An antibody Fv against a Rap1a domain protein from Sinorhizobium

The surface that this binder covers is part helix and part loop, with acidic side chains scattered among nonpolar ones. It belongs to a Rap1a immunity protein domain-containing protein from Sinorhizobium. Nothing here is measured in a laboratory: the structures are predicted, and a computed score for the interface decides each outcome.

Target sequence: MKVANLAMVLMTAASDSQASNGNEINRWCENDPAIAVAYVDGIMDAYATVGPPIDYCPARDVTYGQVRDVVCKWVNDNPEERHRSGALLVPLALSKVWPCED

Starting antibody Fv: VH: QVQLQETGGGLVQPGGSMKISCVTSGFDISRFIFSWVRQSPGKGLEWVAEITSKSNKYTTYYAPSVKGRFTVSRDDSQNMVYLQMNNLRAEDTGIYYCAQHYPFGIGPQYWGQGTTVTVSS VL: DIVLTQTPLTLPVSPGQRATISCRASQSLYVDGSDALNWYQQKPGQPPKLLVHAATLLVSGVPARFSGSGSGTDFTLTIHPVEPEDFATYYCQQAYGLSYTFGGGTKLEIK

Computed backbone of the complex, before any changes:
């Protein structure tokens, strides 16, 4: 039931990940935290797959719950940015909390 | 495109030492975690060692079966990851893969083709 | 260390059918929002390829006929429908502990 619904929503969210914005992320953060995790992971996976260096460097023991909470907090705290693409907002939020060392 | 290539495998006697290398490709590998994973017919896939990113201070982790005998290291300026293997045993025989992880410990994602290490008299 | 037990060892299946592969962990792999369990596919002469991470999250580029499910100690990889290119060995792997471990593998064979 929930697993089947989650898989269908994940596939829809993945297909819409480039079009989804901060308003949709914020709604998922409040109502559907598992969908928020899946969306954030999809963006992170896309960046890791493309090949450029990622802009964030979390520690080995960082959890998906922490990643979700960081993105959700940033989106909640920055309502003026919510119209922007999740593909931009996710790495932006993560890089402010876990910057890479130069 | 992430590409990894292992070198330096071969035949070594029990009790001997060997160093294998992984040539990585990429713009700035200092942001990534790397692992060594080995494979043998008797034991299947076995994670061996990990070295974390520069931001995580290059911390290392080892499987219990190799701790104290193996040392993982890296040279980001040359895009190299290394595995120094000391006091080798027959059970260390296998194909050794170098693998690049996601940024936070999800597990090996991009793998090389492997290099074969044979520990035999 | 965390032991991962895969069943079955060998799974004969016909193309077009459903394949279900199980992985049981000796302790819970749940970590604050997800399960630290990955699935890999390996074909002869090739390195493993990551299919699923965090138990349920499909890696980009992996066909939708693959899905991961389960939580805690019991995990499943499902392939439906099975395609000819899917005949391979499948491994689960835990990323919960300081030492990662793999399951023993399940060989998916043509029936």
């Amino acid at each position: 039931m929930k697993v089947a619904n989650l898989a269908m929503v994940l596939m829809t969210a993945a297909s819409d990940s480039q079009a989804s914005n901060g308003n949709e992320i914020n709604r998922w953060c409040e109502n559907d935290p598992a969908i928020a995790v899946a969306y954030v992971d999809g963006i992170m996976d896309a960046y890791a797959t493309v090949g450029p260096p990622i802009d964030y460097c979390p520690a080995r023991d960082v959890t998906y719950g922490q990643v979700r909470d960081v993105v959700c907090k940033w989106v909640n705290d920055n309502p003026e940015e919510r119209h922007r693409s999740g593909a931009l907002l996710v790495p932006l939020a993560l890089s402010k909390v876990w910057p890479c060392e130069d | 495109q992430v590409q990894l290539q292992e070198t330096g495998g071969g035949l070594v006697q029990p009790g001997g030492s060997m160093k294998i290398s992984c040539v990585t490709s990429g713009f700035d590998i200092s942001r990534f975690i790397f692992s060594w994973v080995r494979q043998s017919p008797g034991k299947g896939l076995e994670w061996v060692a990990e070295i974390t990113s520069k931001s995580n201070k290059y911390t290392t982790y080892y499987a219990p079966s190799v701790k104290g005998r193996f040392t993982v290291s890296r040279d980001d300026s040359q895009n190299m990851v290394y595995l120094q293997m000391n006091n080798l045993r027959a059970e260390d025989t296998g194909i050794y893969y170098c693998a690049q992880h996601y940024p936070f410990g999800i597990g090996p994602q991009y793998w090389g083709q492997g290099t074969t290490v044979t520990v035999s008299s | 260390d965390i032991v991962l037990t895969q069943t079955p060892l060998t799974l004969p299946v016909s193309p077009g059918q459903r394949a279900t592969i199980s992985c049981r962990a000796s302790q819970s792999l749940y970590v604050d929002g997800s399960d630290a369990l990955n699935w890999y596919q390996q074909k002869p002469g090739q390195p493993p390829k990551l299919l699923v991470h965090a138990a349920t999250l499909l890696v980009s580029g992996v066909p939708a006929r693959f899905s991961g499910s389960g939580s805690g100690t019991d995990f499943t990889l499902t392939i439906h429908p099975v395609e000819p290119e899917d005949f391979a060995t499948y491994y689960c792997q835990q990323a919960y502990g300081l030492s990662y471990t793999f399951g023993g593998g399940t060989k998916l064979e043509i029936k």

Binder residues carry H: for the heavy chain or L: for the light chain, and target residues have no prefix. Numbering runs sequentially along each chain, without an antibody numbering scheme. Each round is made from the best design so far and compared with it.

1. The substitutions are N to L at position H:56 and S to R at position L:60. H:N56, in CDR-H2, grazes the loop from C57 to R60, and the backbone of L:S60 hydrogen-bonds to D45. The variant is far inferior by the score, and the starting design stays. The prediction settles on no reliable pose, so there are no new contacts to explain the loss.

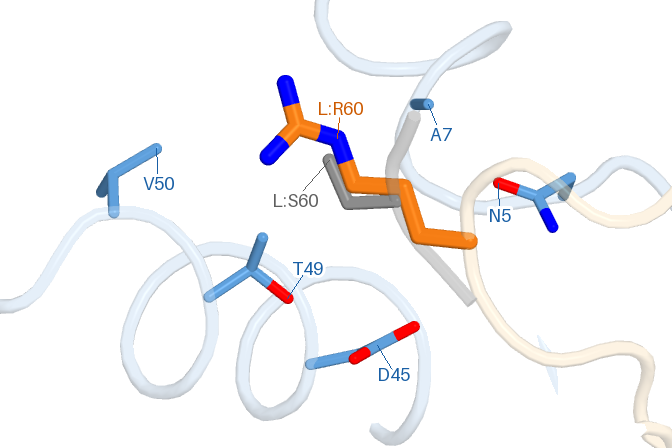
S to R at position L:60 is shown with N5, A7, D45, T49 and V50, with the old side chain gray, the new one orange and target residues blue. The close-ups each come from a single predicted structure, whose polar contacts are dashed; only those that persist from model to model count as bonds in the text.

2. This round makes D to E at position L:32 and L to Q at position L:98. L:D32 packs against T63 and hydrogen-bonds to it, while its backbone pairs with that of G65. The backbone of L:L98 bonds to R60. By the score the pair is inferior, and it is dropped. Both backbone bonds survive, but L:E32 loses T63, and heavy-chain packing on P53, I54 and C57 weakens. Glutamate may be one carbon too long to meet T63.

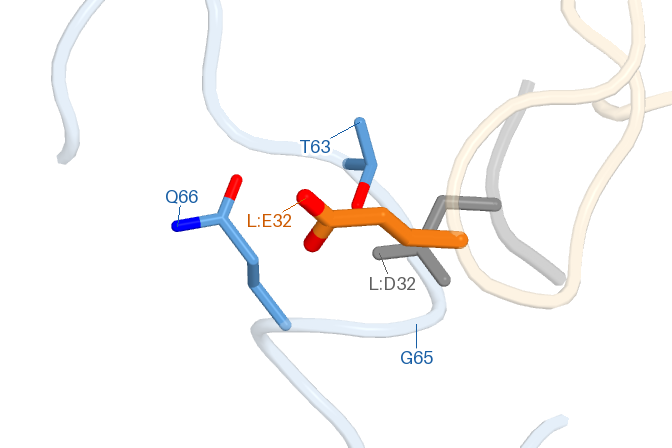
D to E at position L:32 is shown with T63, G65 and Q66.

3. N to K at position H:56 comes with Y to K at position H:102. The asparagine lightly touches the C57 to R60 loop, and the CDR-H3 tyrosine rests on D45 and A48 in a helix. The result is far inferior and is discarded. No dependable pose emerges, which leaves the cause open, although lysine cannot supply a ring's broad packing surface.

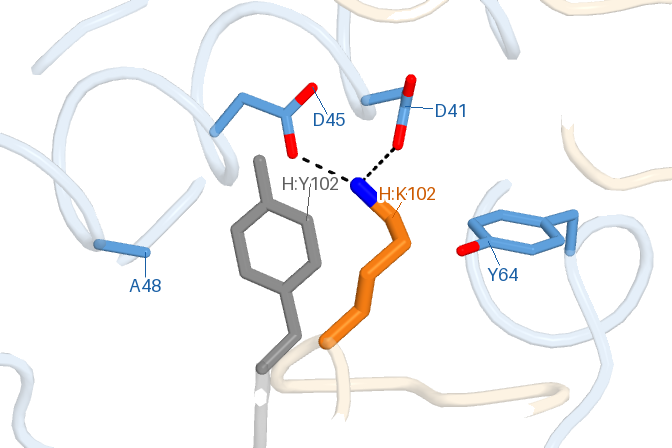
Y to K at position H:102 is shown with D41, D45, A48 and Y64.

4. The substitutions are D to I at position H:28, F to Y at position H:32 and I to S at position H:106. H:D28 brushes P53, H:F32 has no lasting contact, and H:I106 packs on Y64. This variant is superior by the score and becomes the best design so far. H:I28 packs on P53, and H:Y32 lies against I54 and hydrogen-bonds to its backbone, while H:S106 only grazes Y64. A nonpolar partner for proline and an added hydroxyl plausibly help CDR-H1 fit this loop, though no substitution is tested alone.

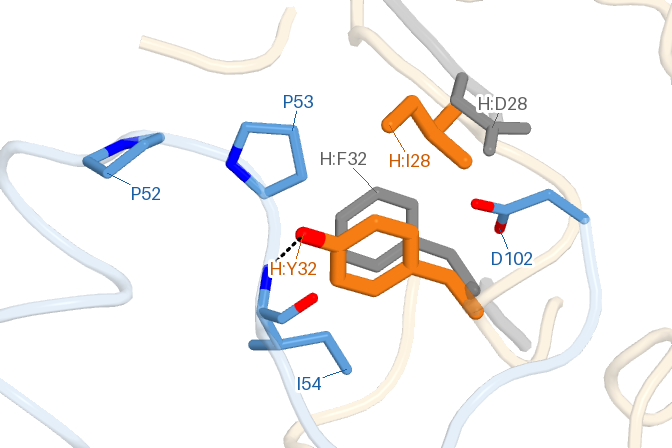
F to Y at position H:32 and D to I at position H:28 are shown with P52, P53, I54 and D102.

5. S to R at position H:53 is paired with S to T at position L:34. H:S53 makes no steady contact, and L:S34 sits against Y64. The score rates the pair superior, and both are carried forward. H:R53 reaches C57 and hydrogen-bonds to the backbone of P58, while L:T34 touches V37 as well as Y64. Arginine's length and threonine's extra methyl group probably each bridge a gap that serine leaves.

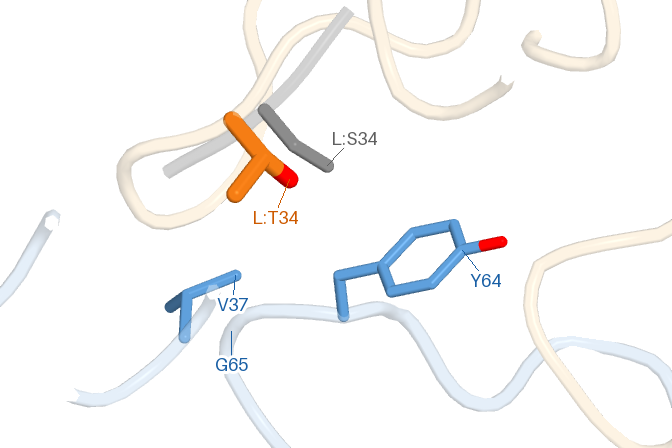
S to T at position L:34 is shown with V37, Y64 and G65.

6. Two neighbors in CDR-H3 change, P to R at position H:103 and F to T at position H:104. The proline packs on I54 and Y56, and the phenylalanine on M44, Y64 and V67. The variant proves superior and is now the best design so far. H:R103 forms a salt bridge with D41 and takes over the packing on M44 and Y64, while H:T104 lies against R60. The two may work together, the smaller threonine making room for an arginine that suits both the nonpolar patch and the acid beside it.

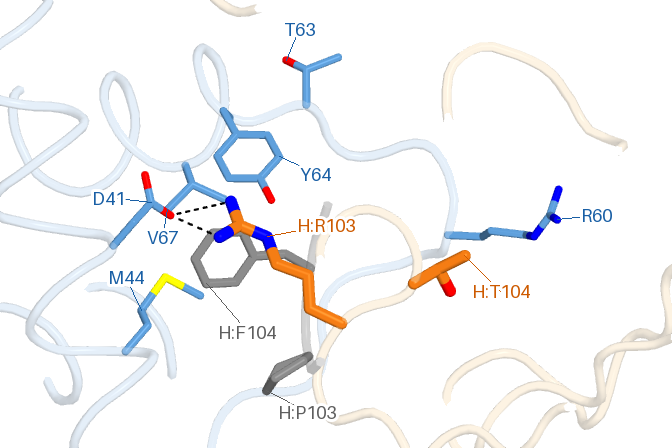
F to T at position H:104 and P to R at position H:103 are shown with D41, M44, R60, T63, Y64 and V67, the old binder laid onto the new pose.

7. This round makes Y to R at position H:102 and Y to L at position L:96. H:Y102 now packs on M44, D45, A48 and I54 and hydrogen-bonds to D45, whereas L:Y96 has no steady contact. The design is inferior by the score and is not kept. H:R102 forms salt bridges with D41 and D45 but gives up the ring's packing, and L:H53 loses its hydrogen bond to D45. L:L96 stays clear of the target. Charge pairing seems a poor exchange for what tyrosine provides.

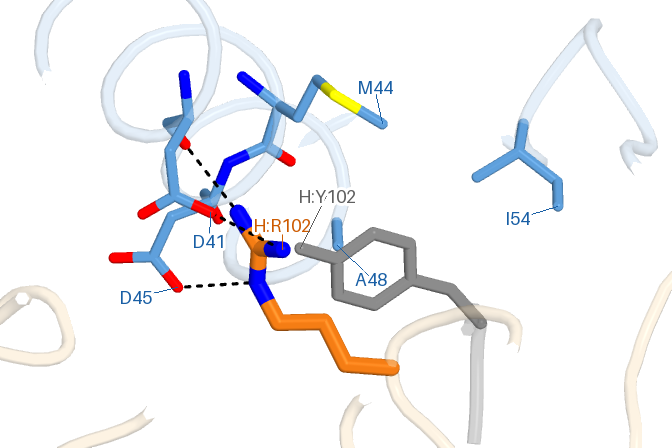
Y to R at position H:102 is shown with D41, M44, D45, A48 and I54.

8. Y to R at position H:102 is combined with A to S at position L:55. The tyrosine spans M44, D45, A48 and I54, and the alanine holds no target residue. An inferior score leaves the round 6 design in place. The same two salt bridges form, the same L:H53 bond disappears, and L:S55 makes no contact. A repeat with a different companion points toward the arginine, which may compete with H:R103 and L:H53 for the acids.

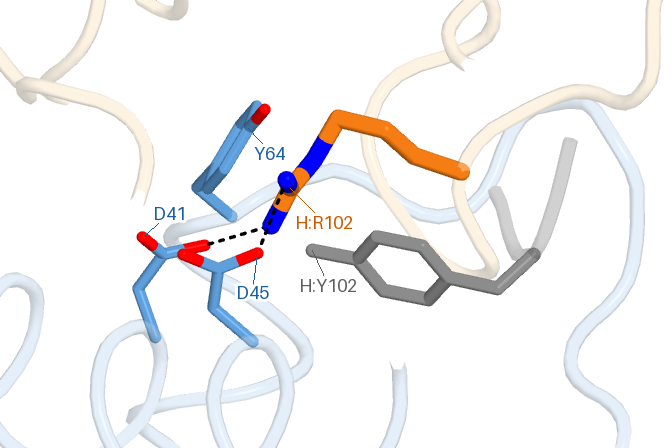
Y to R at position H:102 is shown with D41, D45 and Y64, the old binder laid onto the new pose.

9. The substitutions are T to D at position H:52, Y to R at position H:102 and G to V at position H:107. Of the old residues only the tyrosine, on its patch around D45, steadily touches the target. The variant ranks far inferior and is set aside. The pose shifts, H:R103 picks up D55, and CDR-H1 loses contacts with P53, E101 and D102. H:R102 pairs with D41 and D45, while H:D52 merely brushes R60 and H:V107 brushes Y64. Valine may restrict a loop shape that glycine allows.

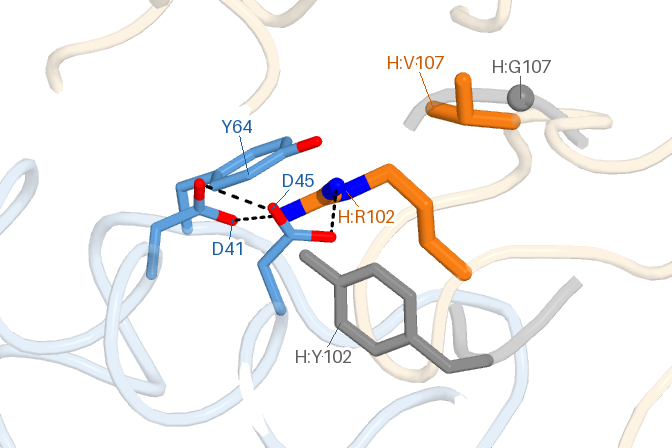
Y to R at position H:102 and G to V at position H:107 are shown with D41, D45 and Y64, the old binder laid onto the new pose.

10. This round combines T to D at position H:52, K to G at position H:57 and Y to R at position H:102. H:T52 and H:K57 have no regular target partner, and H:Y102 covers M44, D45, A48 and I54. By the score the outcome is far inferior, so none is retained. H:R102 again engages both acids, H:G57 touches nothing, and H:D52 only grazes R60. H:D52 is common to this large loss and the preceding one, perhaps because it adds an unpaired charge near the salt bridge between H:E50 and R60.

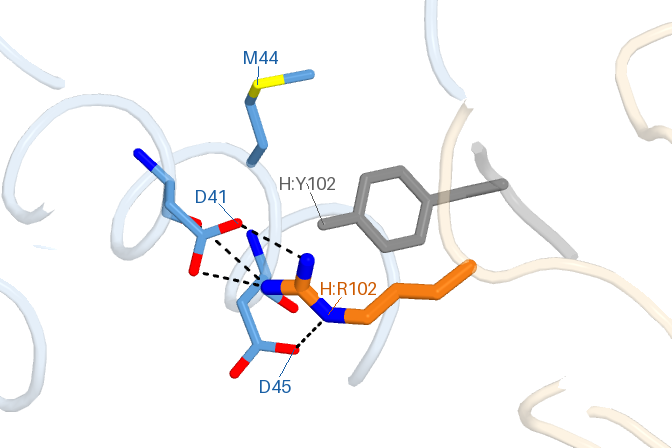
Y to R at position H:102 is shown with D41, M44 and D45.

11. N to K at position H:56 and Y to K at position H:102 are joined by S to P at position L:99. The asparagine skims the C57 to R60 loop, the tyrosine packs around D45 and bonds to it, and the serine has no steady contact. The design is far inferior and is dropped. H:K56 touches A59, L:P99 touches nothing, and H:K102 holds only A48, by packing and a bond to its backbone. Lysine apparently replaces little of the ring's coverage, and it forms no salt bridge.

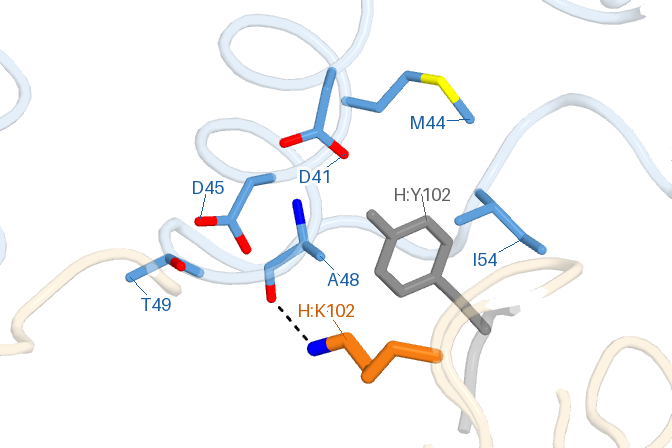
Y to K at position H:102 is shown with D41, M44, D45, A48, T49 and I54.

12. The substitutions are S to K at position H:30 and G to V at position H:107. H:S30 hydrogen-bonds to the backbone of E101, and the glycine has no lasting contact. The score places the variant as inferior, and the best design so far stands. H:K30 rests on D102 without a salt bridge, H:I28 and H:K54 lose their packing there, and H:V107 grazes Y64. Lysine may crowd its neighbors while forfeiting serine's short hydrogen bond.

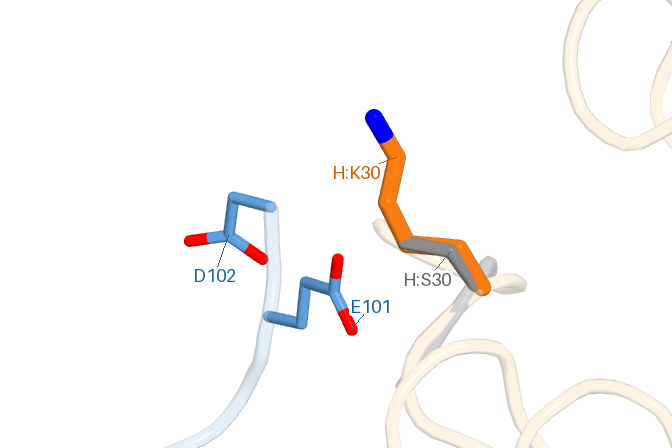
S to K at position H:30 is shown with E101 and D102.

13. This round makes R to N at position H:53, T to Q at position L:34 and S to D at position L:60. H:R53 holds C57 and the backbone of P58, L:T34 packs on Y64, and L:S60 brushes A46 and T49. The combination is far inferior and goes no further. H:N53 hardly reaches C57, L:Q34 packs on V37 and Y64, and L:D60 lies against D45 with a backbone hydrogen bond. Both the lost reach at H:53 and the meeting of two acids could contribute.

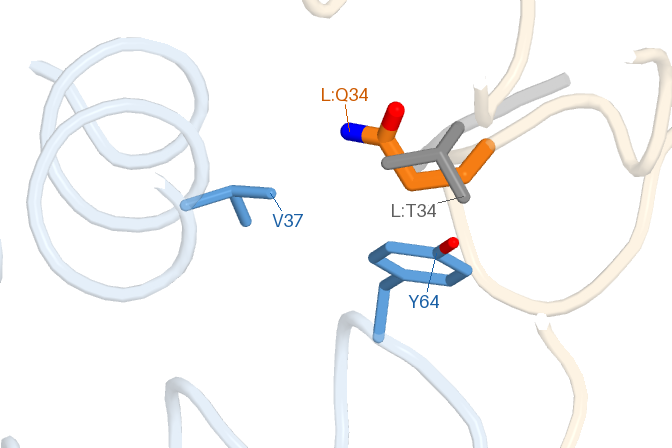
T to Q at position L:34 is shown with V37 and Y64.

14. Y to R at position H:102 accompanies T to F at position L:56. The tyrosine lies across M44, D45, A48 and I54, and the threonine has no steady partner. The variant scores as inferior and is not adopted. L:F56 finds L10, outside the main site. H:R102 pairs with D41 and D45, while L:H53 loses its bond to D45 and L:Y100 its bond to R60. The new contacts again appear not to repay the old.

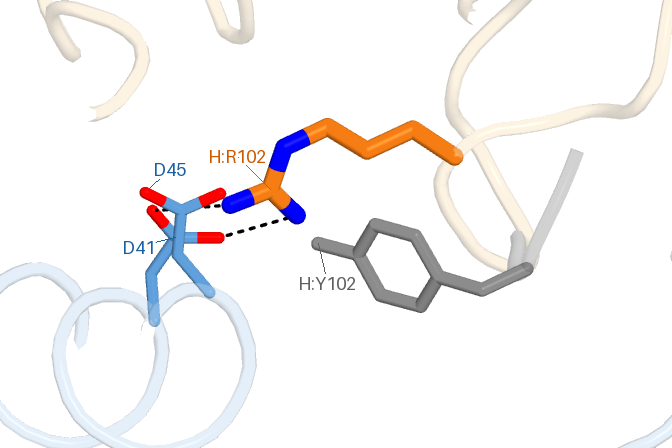
Y to R at position H:102 is shown with D41 and D45, the old binder laid onto the new pose.

15. The substitutions are R to Y at position H:31 and E to L at position H:50. H:R31 packs on I54, C57 and C100, bonds to the backbone of I54 and forms a salt bridge with D102. H:E50 packs on R60 and pairs with its charge. The result is far inferior by the score and is discarded. No trustworthy pose is found, plausibly because two salt bridges are removed at once.

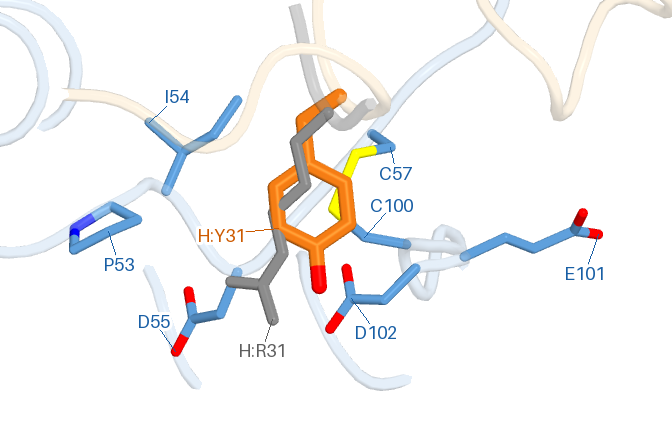
R to Y at position H:31 is shown with P53, I54, D55, C57, C100, E101 and D102, the variant laid onto the earlier design's pose.

16. S to K at position H:30 is paired with N to K at position H:56. The serine bonds to the backbone of E101, and the asparagine skims the C57 to R60 loop. This pair is inferior, so the round 6 design stays. H:K56 packs on P58 and A59, and H:K30 on D102, but H:K54 loses its packing on E101 and its bond to the backbone of D102. As in round 12, lysine at H:30 may displace established contacts.

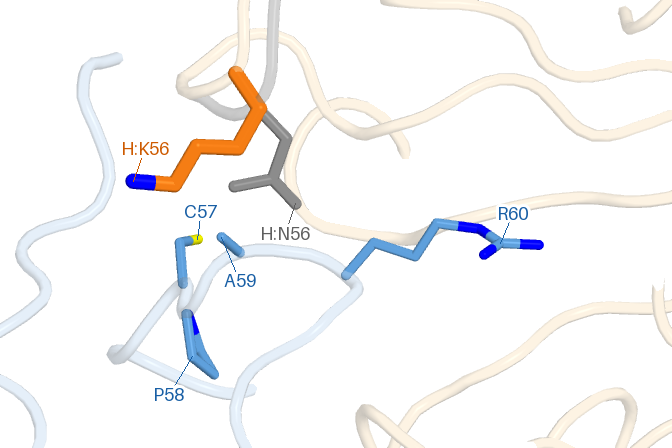
N to K at position H:56 is shown with C57, P58, A59 and R60.

17. This round makes R to Y at position H:31 and Y to W at position H:102. The arginine links I54, C57, C100 and D102, and the tyrosine packs on M44, A48 and I54 and bonds to D45. The score marks the variant far inferior, and neither is kept. H:Y31 retains only C57 and C100. H:W102 keeps the nonpolar packing and adds Y56, with a bond to its backbone, but loses D45. At both positions, packing seems insufficient without the original polar bonds.

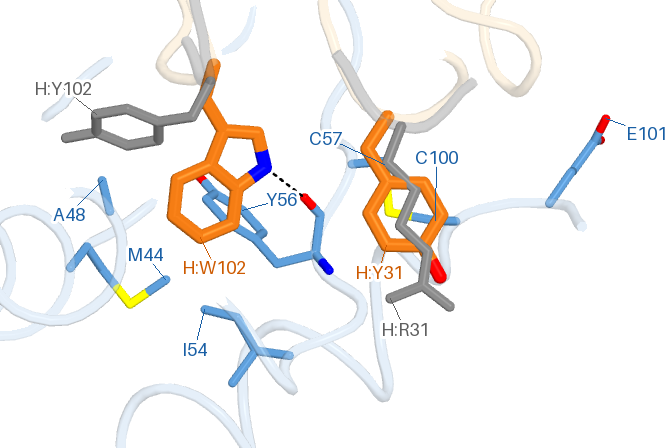
R to Y at position H:31 and Y to W at position H:102 are shown with M44, A48, I54, Y56, C57, C100 and E101.

18. R to I at position H:31 comes with T to Q at position H:52. H:R31 packs on I54, C57 and C100 and makes polar bonds to I54 and D102, while H:T52 has no steady contact. The design is far inferior by the score and is dropped. H:Q52 reaches R60. H:I31 preserves all three packing contacts but neither polar bond, and H:I28 and H:S30 lose their hold as well. This suggests that arginine's charged tip helps anchor CDR-H1.

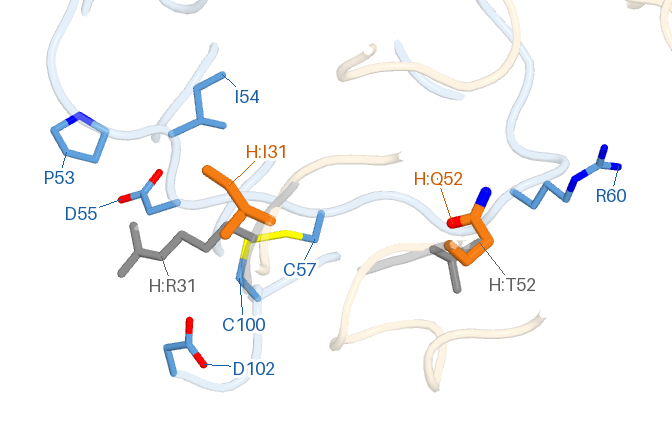
R to I at position H:31 and T to Q at position H:52 are shown with P53, I54, D55, C57, R60, C100 and D102.

The best design overall is that of round 6, which carries the substitutions of rounds 4, 5 and 6. It is far superior to the start by the score, and its interface is predicted with confidence.

Final sequence: VH: QVQLQETGGGLVQPGGSMKISCVTSGFIISRYIFSWVRQSPGKGLEWVAEITRKSNKYTTYYAPSVKGRFTVSRDDSQNMVYLQMNNLRAEDTGIYYCAQHYRTGSGPQYWGQGTTVTVSS VL: DIVLTQTPLTLPVSPGQRATISCRASQSLYVDGTDALNWYQQKPGQPPKLLVHAATLLVSGVPARFSGSGSGTDFTLTIHPVEPEDFATYYCQQAYGLSYTFGGGTKLEIK

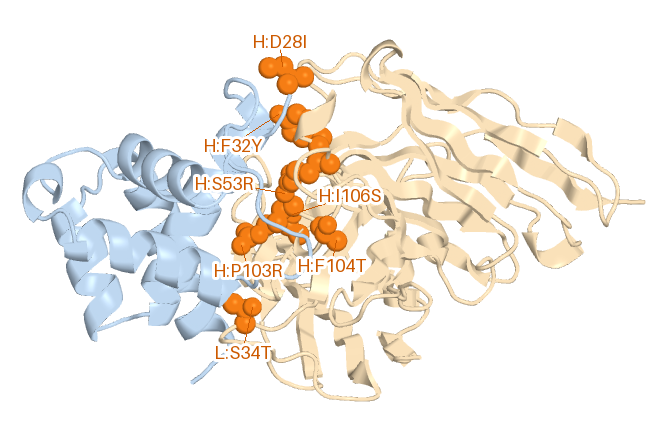
The whole final complex is shown with the target pale blue, the binder pale orange and the side chains that differ from the start as orange spheres.

On this target, the predictions favor side chains that both pack and make a polar bond. On the helical face, these are arginine at H:103 for D41, M44 and Y64, with a small neighbor at H:104, and tyrosine at H:102 for M44, D45, A48 and I54. L:T34, L:H53, L:A54 and L:L57 surround Y64, and the short acid L:D32 meets T63.

Along the loops, the predictions favor a nonpolar H:28 against P53, tyrosine at H:32 for the backbone of I54, and long arginines at H:31 and H:53 reaching I54, C57, P58 and D102. A small H:S30 bonds to the backbone of E101, and H:E50 answers the charge of R60.

They disfavor adding positive charge merely because the surface is acidic: every variant with lysine or arginine at H:102, or lysine at H:30 or H:56, is inferior. So is every variant that replaces H:R31, H:T52, H:G107 or L:S60. Since substitutions always come in groups, these preferences are inferences, best supported where a pattern recurs with different companions.